# An antibody Fv against a LiaF-like domain

The target was a LiaF-like C-terminal domain-containing protein of the cell wall-active antibiotics response in Streptococcus oralis.

Target sequence: MEVAFGDAKIYYDNAEMLGDFATLNIEVAFGNATVYVPQHWRVDLKVETSFGAAKADAPVAPTSKTLIIRGEVAFGKLGVVYVK

Starting Fv: VH: DVQLQESGPSLVKPSQTLSLTCSVTGDSVSTRQWSWIRKFPGNRLEYMGFVFISGSTYYNPSLKSRISITRDTSKNQYYLDLNSVTTEDTATYYCANNDLDYWGQGTLVTVSA VL: DIVLTQSPATLSVTPGNSVSLSCRASQSVSDYLHWYQQKSHESPRLLIKYTSELASGIPSRFSGSGSGTDFTLSINSVETEDFGMYFCQQSYNGQVTFGGGTKLEIK

Structure prediction before any mutation:
Amino acid sequence: MEVAFGDAKIYYDNAEMLGDFATLNIEVAFGNATVYVPQHWRVDLKVETSFGAAKADAPVAPTSKTLIIRGEVAFGKLGVVYVK
Amino acid sequence: DVQLQESGPSLVKPSQTLSLTCSVTGDSVSTRQWSWIRKFPGNRLEYMGFVFISGSTYYNPSLKSRISITRDTSKNQYYLDLNSVTTEDTATYYCANNDLDYWGQGTLVTVSA
Amino acid sequence: DIVLTQSPATLSVTPGNSVSLSCRASQSVSDYLHWYQQKSHESPRLLIKYTSELASGIPSRFSGSGSGTDFTLSINSVETEDFGMYFCQQSYNGQVTFGGGTKLEIK
């Protein structure tokens, strides 16, 4: 489980997913949390929000790999950005 | 449709634990984040903390060693316990959802010998 | 701790006129600055989220602007129901803090 405060950045841009999917559990209490993922991943956001927001950019390429992001956002924002 | 109401003592002696209850109607206490806020004499507001849906808690660092926020899903209530109170804890205490758009009416708690 | 300083402490206005309330942060809070109204004997009411996003059910005469350390709540054509206390609140960097408030009163 990840708890984000202030401007937090979580990088998966050089990561390899061994199976077809992986799960990130996150609680965003404050600030702006950004998760950076490879363009060949799809992100499935399954977060509950209060006073905050969660958003993922649209996938830029077809993919067979899925990152499932679960958890909660309180006073913060959660964003997902695809990177080369 | 969500309603919140604080209940508990209006007078607490120094060094004791202040215990308050928030009764929630129109929503389930287990499906939302819930918070406590207090207003001191002189109009100073302080955010005290909240409980995540998961049951994890965030506490204001100024209160961290003294505060506890808990829930009871069978009664649809959540609670504030503030240990070792002093006269500086005299305030109006509010419960609220963590979207901060549903608030209880507030309850004044005076800490006095 | 991030300190929010509101000015003026009291603002007197004739209904129909427009006003601006200031909130300054001791360090940048990005856009994580929010505004509340509290009338006498009532609970706080959320007005503005994230600097400029109007909360649900809040009249459009309320607006917010600013960034970083300097923020403004504007009320266009103040109505009699607008008198009361106004608080800013920040939710940046691991803490939630409130400003000391501005009292809006009838001139």
């Amino acid at each position: 489980m990840e708890v984000a405060f202030g401007d937090a950045k979580i990088y998966y841009d050089n990561a390899e997913m061994l199976g077809d999917f992986a799960t990130l559990n996150i609680e965003v209490a404050f600030g702006n949390a950004t998760v950076y993922v490879p363009q060949h991943w799809r992100v499935d956001l399954k977060v509950e929000t209060s006073f905050g927001a969660a958003k993922a950019d649209a996938p830029v390429a077809p993919t067979s790999k899925t990152l499932i992001i679960r958890g909660e956002v309180a006073f913060g924002k959660l964003g997902v950005v695809y990177v080369k | 449709d969500v309603q919140l109401q604080e209940s508990g003592p209006s007078l607490v002696k120094p060094s004791q634990t202040l215990s308050l209850t928030c009764s929630v109607t129109g929503d389930s206490v287990s499906t939302r984040q819930w918070s406590w806020i207090r207003k001191f004499p002189g109009n100073r507001l302080e955010y005290m903390g909240f409980v995540f849906i998961s049951g994890s808690t965030y506490y204001n660092p100024s209160l961290k060693s003294r505060i506890s926020i808990t829930r009871d899903t069978s009664k649809n209530q959540y609670y504030l316990d503030l240990n070792s109170v002093t006269t500086e804890d005299t305030a109006t205490y509010y419960c609220a959802n963590n979207d901060l758009d549903y608030w209880g009416q507030g309850t004044l708690v005076t800490v006095s010998a | 701790d991030i300190v929010l300083t509101q000015s003026p402490a009291t603002l007197s206005v004739t209904p129909g006129n427009s006003v601006s309330l200031s909130c300054r942060a001791s360090q940048s809070v990005s856009d994580y600055l929010h505004w509340y109204q509290q009338k006498s004997h009532e609970s706080p009411r959320l007005l503005i989220k994230y600097t400029s996003e109007l909360a649900s059910g809040i009249p459009s005469r309320f607006s917010g602007s600013g960034s970083g350390t300097d923020f403004t709540l504007s009320i266009n054509s103040v109505e009699t129901e607008d008198f009361g206390m106004y608080f800013c609140q920040q939710s940046y960097n691991g803490q939630v803090t409130f400003g000391g408030g501005t009292k809006l009163e009838i001139k």

The site combined loops bearing Phe5, Phe30, Phe51 and Phe75 with strands bearing Glu27, Glu48 and Glu72. Binder residues are marked HC (heavy chain) or LC (light chain) and numbered sequentially along each chain; unmarked residues are the target's. Nothing here was measured: every structure and effect is a prediction. Each step modified the baseline, the best design up to that point.

## CDR-H2 and its neighbours

Step 1 changed HC arginine 32 to lysine (CDR-H1) and HC phenylalanine 50 to valine (CDR-H2), with a strongly negative predicted effect. HC Arg32 had made no steady contact, whereas HC Phe50 had rested against Ala74 and Phe75. Valine may have been too short to replace the ring, but the complex could not be modelled reliably.

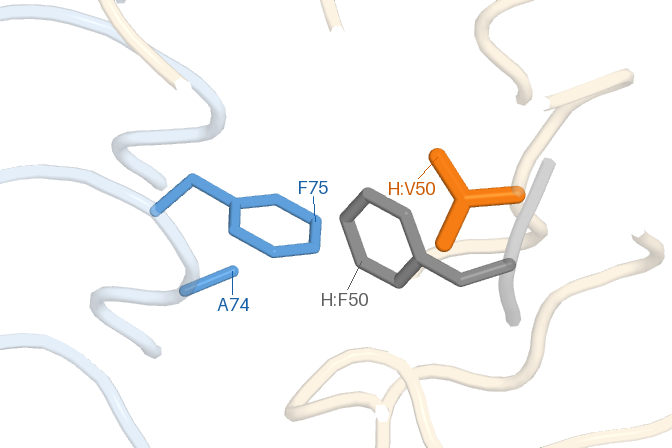
HC phenylalanine 50 to valine beside Ala74 and Phe75, with the old side chain gray, the new orange and target residues blue. Throughout, dashed lines are the polar contacts of just the one model drawn; a bond that most other predictions lack is treated as absent in the text.

Step 2 paired HC phenylalanine 52 to asparagine (CDR-H2) with LC serine 91 to tryptophan (CDR-L3). The predicted effect was again strongly negative. HC Phe52 had covered Glu27, Ala29 and Glu72, and LC Ser91 had adjoined Phe75. With no trustworthy pose, lost packing and crowding by tryptophan both remained possible causes.

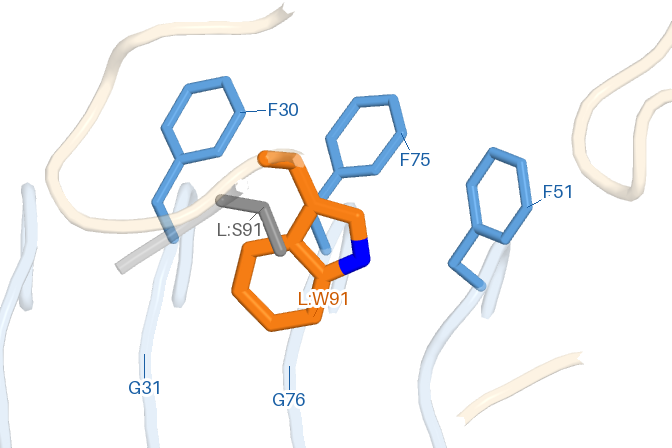
LC serine 91 to tryptophan among Phe30, Gly31, Phe51, Phe75 and Gly76.

## The light chain against the target's loops

For LC tyrosine 32 to aspartate (CDR-L1), in step 3, the predicted effect was negative. The tyrosine had lain on Gly31 and hydrogen-bonded to the backbone of Gly31 and Asn32. Aspartate, probably too short, kept no steady contact, and the neighbouring LC Asp31 lost its salt bridge to Lys77.

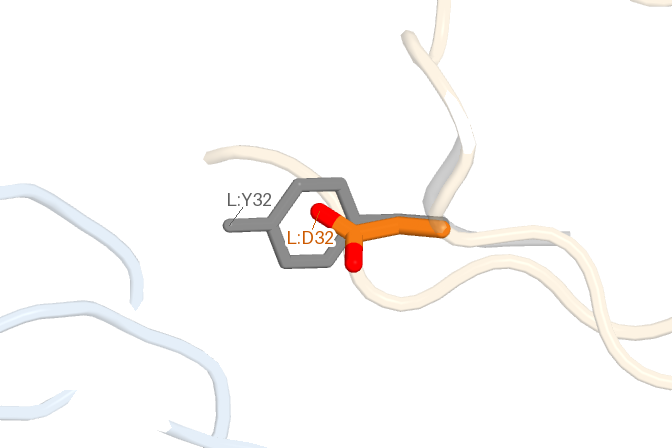
LC tyrosine 32 to aspartate, with the old binder overlaid on the new pose and no target residue near enough to draw.

Step 4, LC tyrosine 50 to glycine (CDR-L2), had a neutral predicted effect. Packing against Phe51 and Lys77 vanished, as did hydrogen bonds to the backbone of Phe51 and Phe75. The contacts did not explain this tolerance.

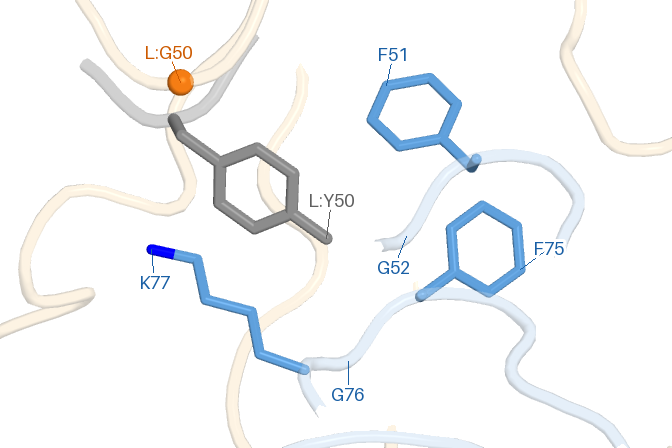
LC tyrosine 50 to glycine near Phe51, Phe75 and Lys77.

## Around Glu72, Phe75 and Phe51

Step 5 combined HC glutamine 33 to isoleucine (CDR-H1) with LC glutamine 95 to leucine (CDR-L3), for a negative predicted effect. Isoleucine still touched Ala74 but could not replace the amide's hydrogen bonds to Glu72 and the Val73 backbone, a plausible cost. LC residue 95 merely traded a glancing contact with Phe30 for one with Phe5.

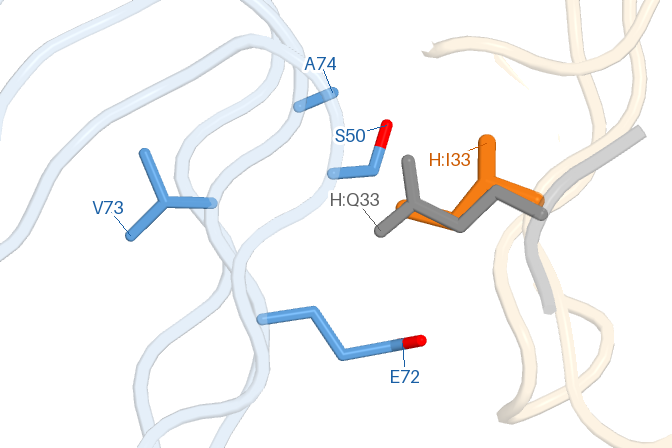
HC glutamine 33 to isoleucine beside Ser50, Glu72, Val73 and Ala74.

In step 6, HC isoleucine 53 to alanine (CDR-H2) and HC leucine 100 to glutamine (CDR-H3) together had a neutral predicted effect. Alanine gave up packing on Glu48 and Glu72 but kept the backbone hydrogen bond to Glu72. Glutamine only grazed Phe75, where leucine had met both Phe51 and Phe75. A new hydrogen bond from HC Ser56 to Glu27 may have compensated.

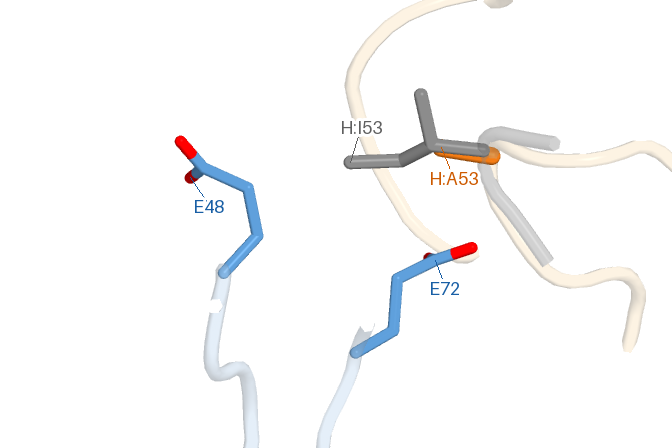
HC isoleucine 53 to alanine beside Glu48 and Glu72.

Step 7 introduced HC phenylalanine 50 to leucine and LC tyrosine 32 to methionine; the predicted effect was negative. Leucine left Ala74 and Phe75, only brushing Ala29. Methionine stayed on Gly31 without the tyrosine's hydrogen bonds. The pose shifted, and HC Arg32 formed a salt bridge to Glu72 while HC Gln33 lost its bonds to Glu72 and Val73.

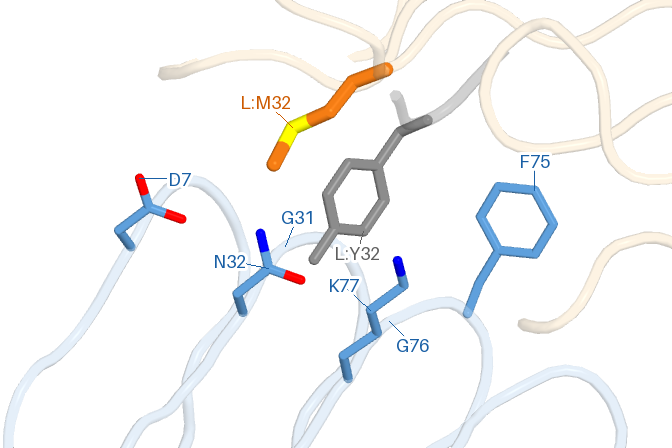
LC tyrosine 32 to methionine near Gly31, Asn32 and Phe75.

The framework mutation of step 8, LC lysine 49 to leucine, had a negative predicted effect. Both side chains packed against Phe51, but HC Leu100 lost touch with that ring. Leucine's branched shape may have suited the space less well than lysine's flexible chain.

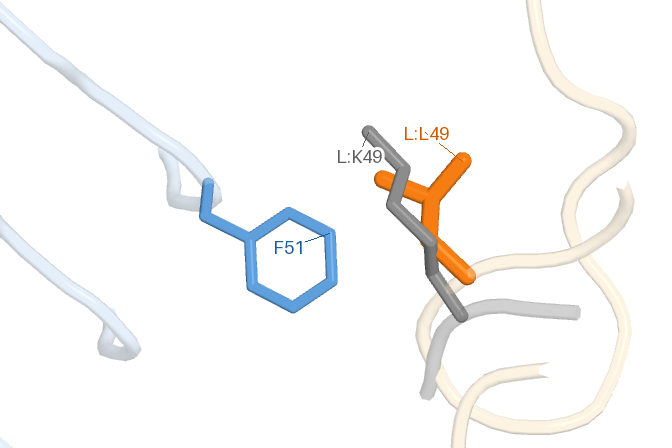
LC lysine 49 to leucine beside Phe51.

## The Phe5 and Phe30 patch and the acidic strands

Step 9 brought HC tyrosine 58 to valine (CDR-H2) and LC glycine 94 to glutamine (CDR-L3). Their predicted effect was positive, and both entered the baseline. Valine kept the Phe30 contact and added Phe5, while glutamine packed against Phe5, which glycine had scarcely reached. HC Ser56 also bonded to Glu27. Better coverage of Phe5 may have helped, though neither mutation was tested alone.

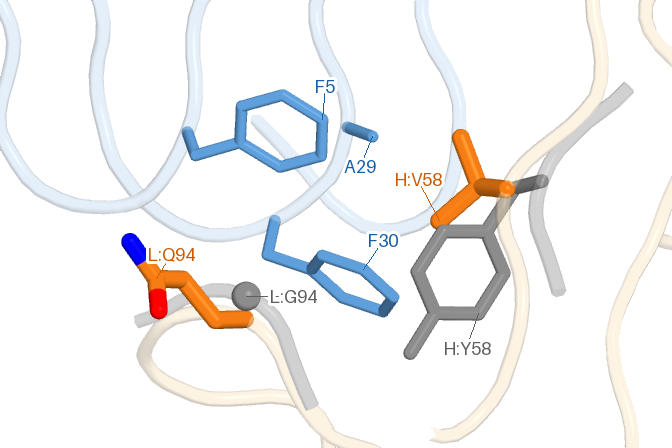
HC tyrosine 58 to valine and LC glycine 94 to glutamine around Phe5, Ala29 and Phe30.

With HC phenylalanine 52 to lysine and HC isoleucine 53 to tyrosine, in step 10, the predicted effect was strongly negative. Lysine replaced packing on Glu27 and Glu72 with salt bridges to Glu2 and Glu27, while tyrosine preserved isoleucine's contacts. HC Ser54 and HC Ser56 lost their hydrogen bonds to Glu27. Charge pairing, which must compete with water, was perhaps a poor trade for these interactions.

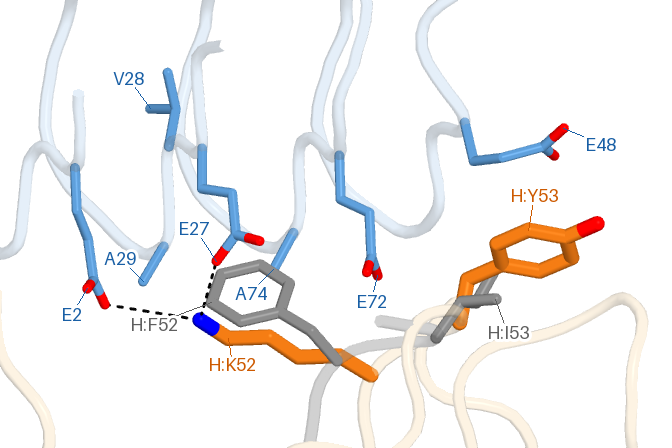
HC phenylalanine 52 to lysine and HC isoleucine 53 to tyrosine near Glu2, Glu27, Glu48 and Glu72.

Step 11, LC glutamine 95 to phenylalanine, had a positive predicted effect and was carried forward. The new ring packed against Phe30, which glutamine had only skimmed, and HC Phe50 now reached Phe30 too. This aromatic cluster apparently outweighed the hydrogen bonds that HC Asp99 and LC Tyr50 lost to the Phe51 backbone.

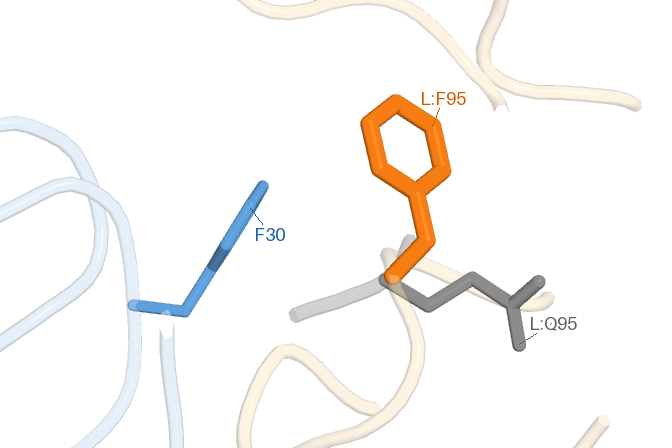
LC glutamine 95 to phenylalanine beside Phe30.

## The third CDRs and the Gly31 loop

Step 12 joined HC aspartate 99 to isoleucine (CDR-H3) with LC tyrosine 32 to histidine, giving a strongly negative predicted effect. Isoleucine added Ala74 to the existing Ser50 contact. Histidine stayed on Gly31 and bonded to Asn32, but lacked the tyrosine's bond to the Gly31 backbone and its packing on Gly76 and Lys77. The pose moved, and HC Gln33 lost its side-chain hydrogen bonds, possibly compounding the cost.

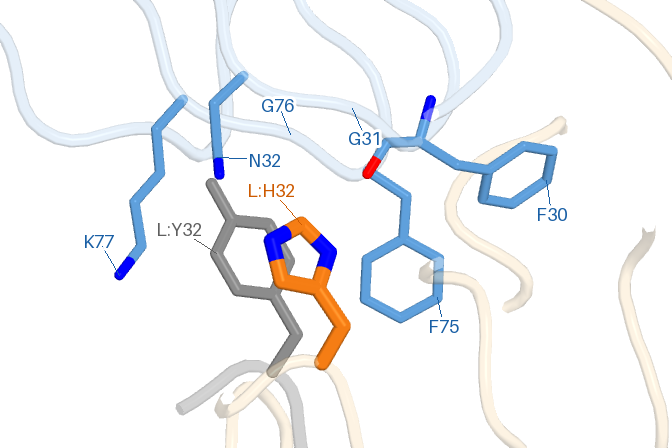
LC tyrosine 32 to histidine near Gly31, Asn32, Gly76 and Lys77.

For HC leucine 100 to arginine with LC serine 91 to threonine, in step 13, the predicted effect was positive, and the pair joined the baseline. Arginine's long side chain preserved packing on Phe51 and Phe75. Threonine firmed up a marginal Phe75 contact and made a backbone-to-backbone hydrogen bond with Gly31. HC Asp99 regained its bond to Phe51, and LC Phe95 reached Phe5. The gain could not be assigned to either mutation.

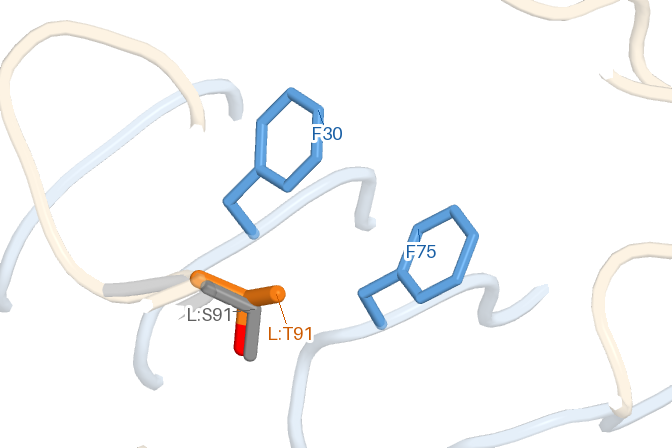
LC serine 91 to threonine beside Phe30 and Phe75.

Step 14 made the mutations HC phenylalanine 50 to leucine and LC phenylalanine 95 to tyrosine, whose predicted effect was strongly negative. Leucine retained Phe75 but lost Ala29, Phe30 and Ala74; tyrosine retained Phe30 but lost Phe5. Both probably loosened the aromatic cluster.

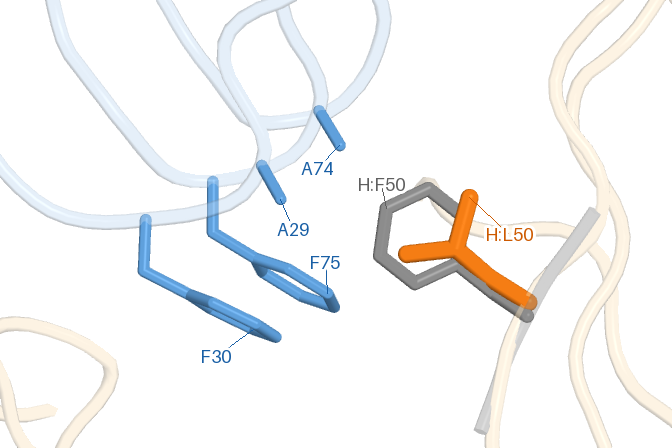
HC phenylalanine 50 to leucine among Ala29, Phe30, Ala74 and Phe75.

In step 15, LC tyrosine 32 to valine and LC asparagine 93 to glutamine (CDR-L3) had a negative predicted effect. Valine gave up Gly31, Gly76 and Lys77 and only grazed Asn32 and Phe75. LC residue 93 remained at the fringe of Phe5 and Gly6, making the missing tyrosine the likelier cause.

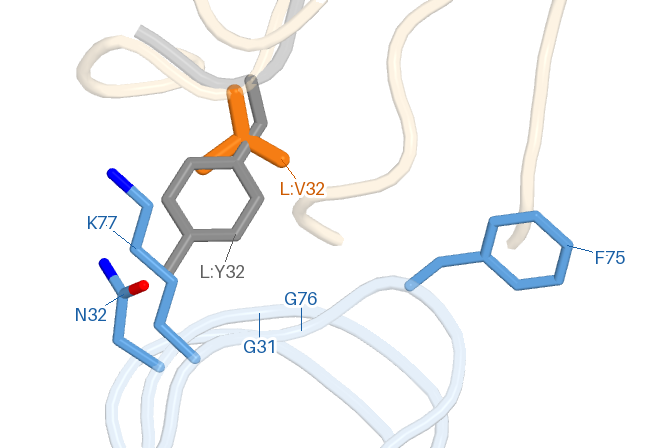
LC tyrosine 32 to valine near Gly31, Asn32, Gly76 and Lys77.

## The interface as a whole

The best design came from step 13 and carried HC Val58, HC Arg100, LC Thr91, LC Gln94 and LC Phe95. Its interface was modelled confidently, and the predicted effect relative to the start was strongly positive.

Final Fv: VH: DVQLQESGPSLVKPSQTLSLTCSVTGDSVSTRQWSWIRKFPGNRLEYMGFVFISGSTVYNPSLKSRISITRDTSKNQYYLDLNSVTTEDTATYYCANNDRDYWGQGTLVTVSA VL: DIVLTQSPATLSVTPGNSVSLSCRASQSVSDYLHWYQQKSHESPRLLIKYTSELASGIPSRFSGSGSGTDFTLSINSVETEDFGMYFCQQTYNQFVTFGGGTKLEIK

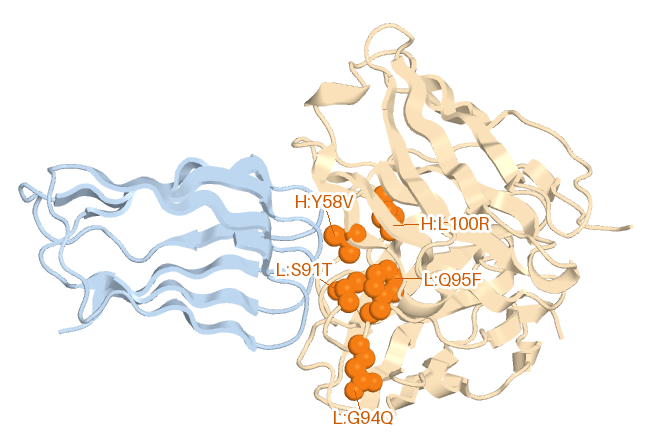
The final complex, with the target pale blue, the binder pale orange and side chains differing from the start as orange spheres.

The predictions favored enclosing the target's exposed phenylalanines: LC Phe95 against Phe5 and Phe30, HC Phe50 against Phe30 and Phe75, and small LC Thr91 beside Phe75. Next to Phe51, lysine was preferred to leucine at LC position 49. The Gly31 loop suited LC Tyr32, which could both pack and hydrogen-bond. The acidic strands suited the ring of HC Phe52, flanked by neutral donors in HC Gln33, HC Ser54 and HC Ser56. LC position 50 and HC positions 53 and 100 appeared more permissive.

The predictions argued against replacing HC Phe50, HC Phe52 or LC Tyr32, removing the amide of HC Gln33, or placing tryptophan at LC position 91. Of these warnings, only that for LC Tyr32 was supported by a mutation tested alone.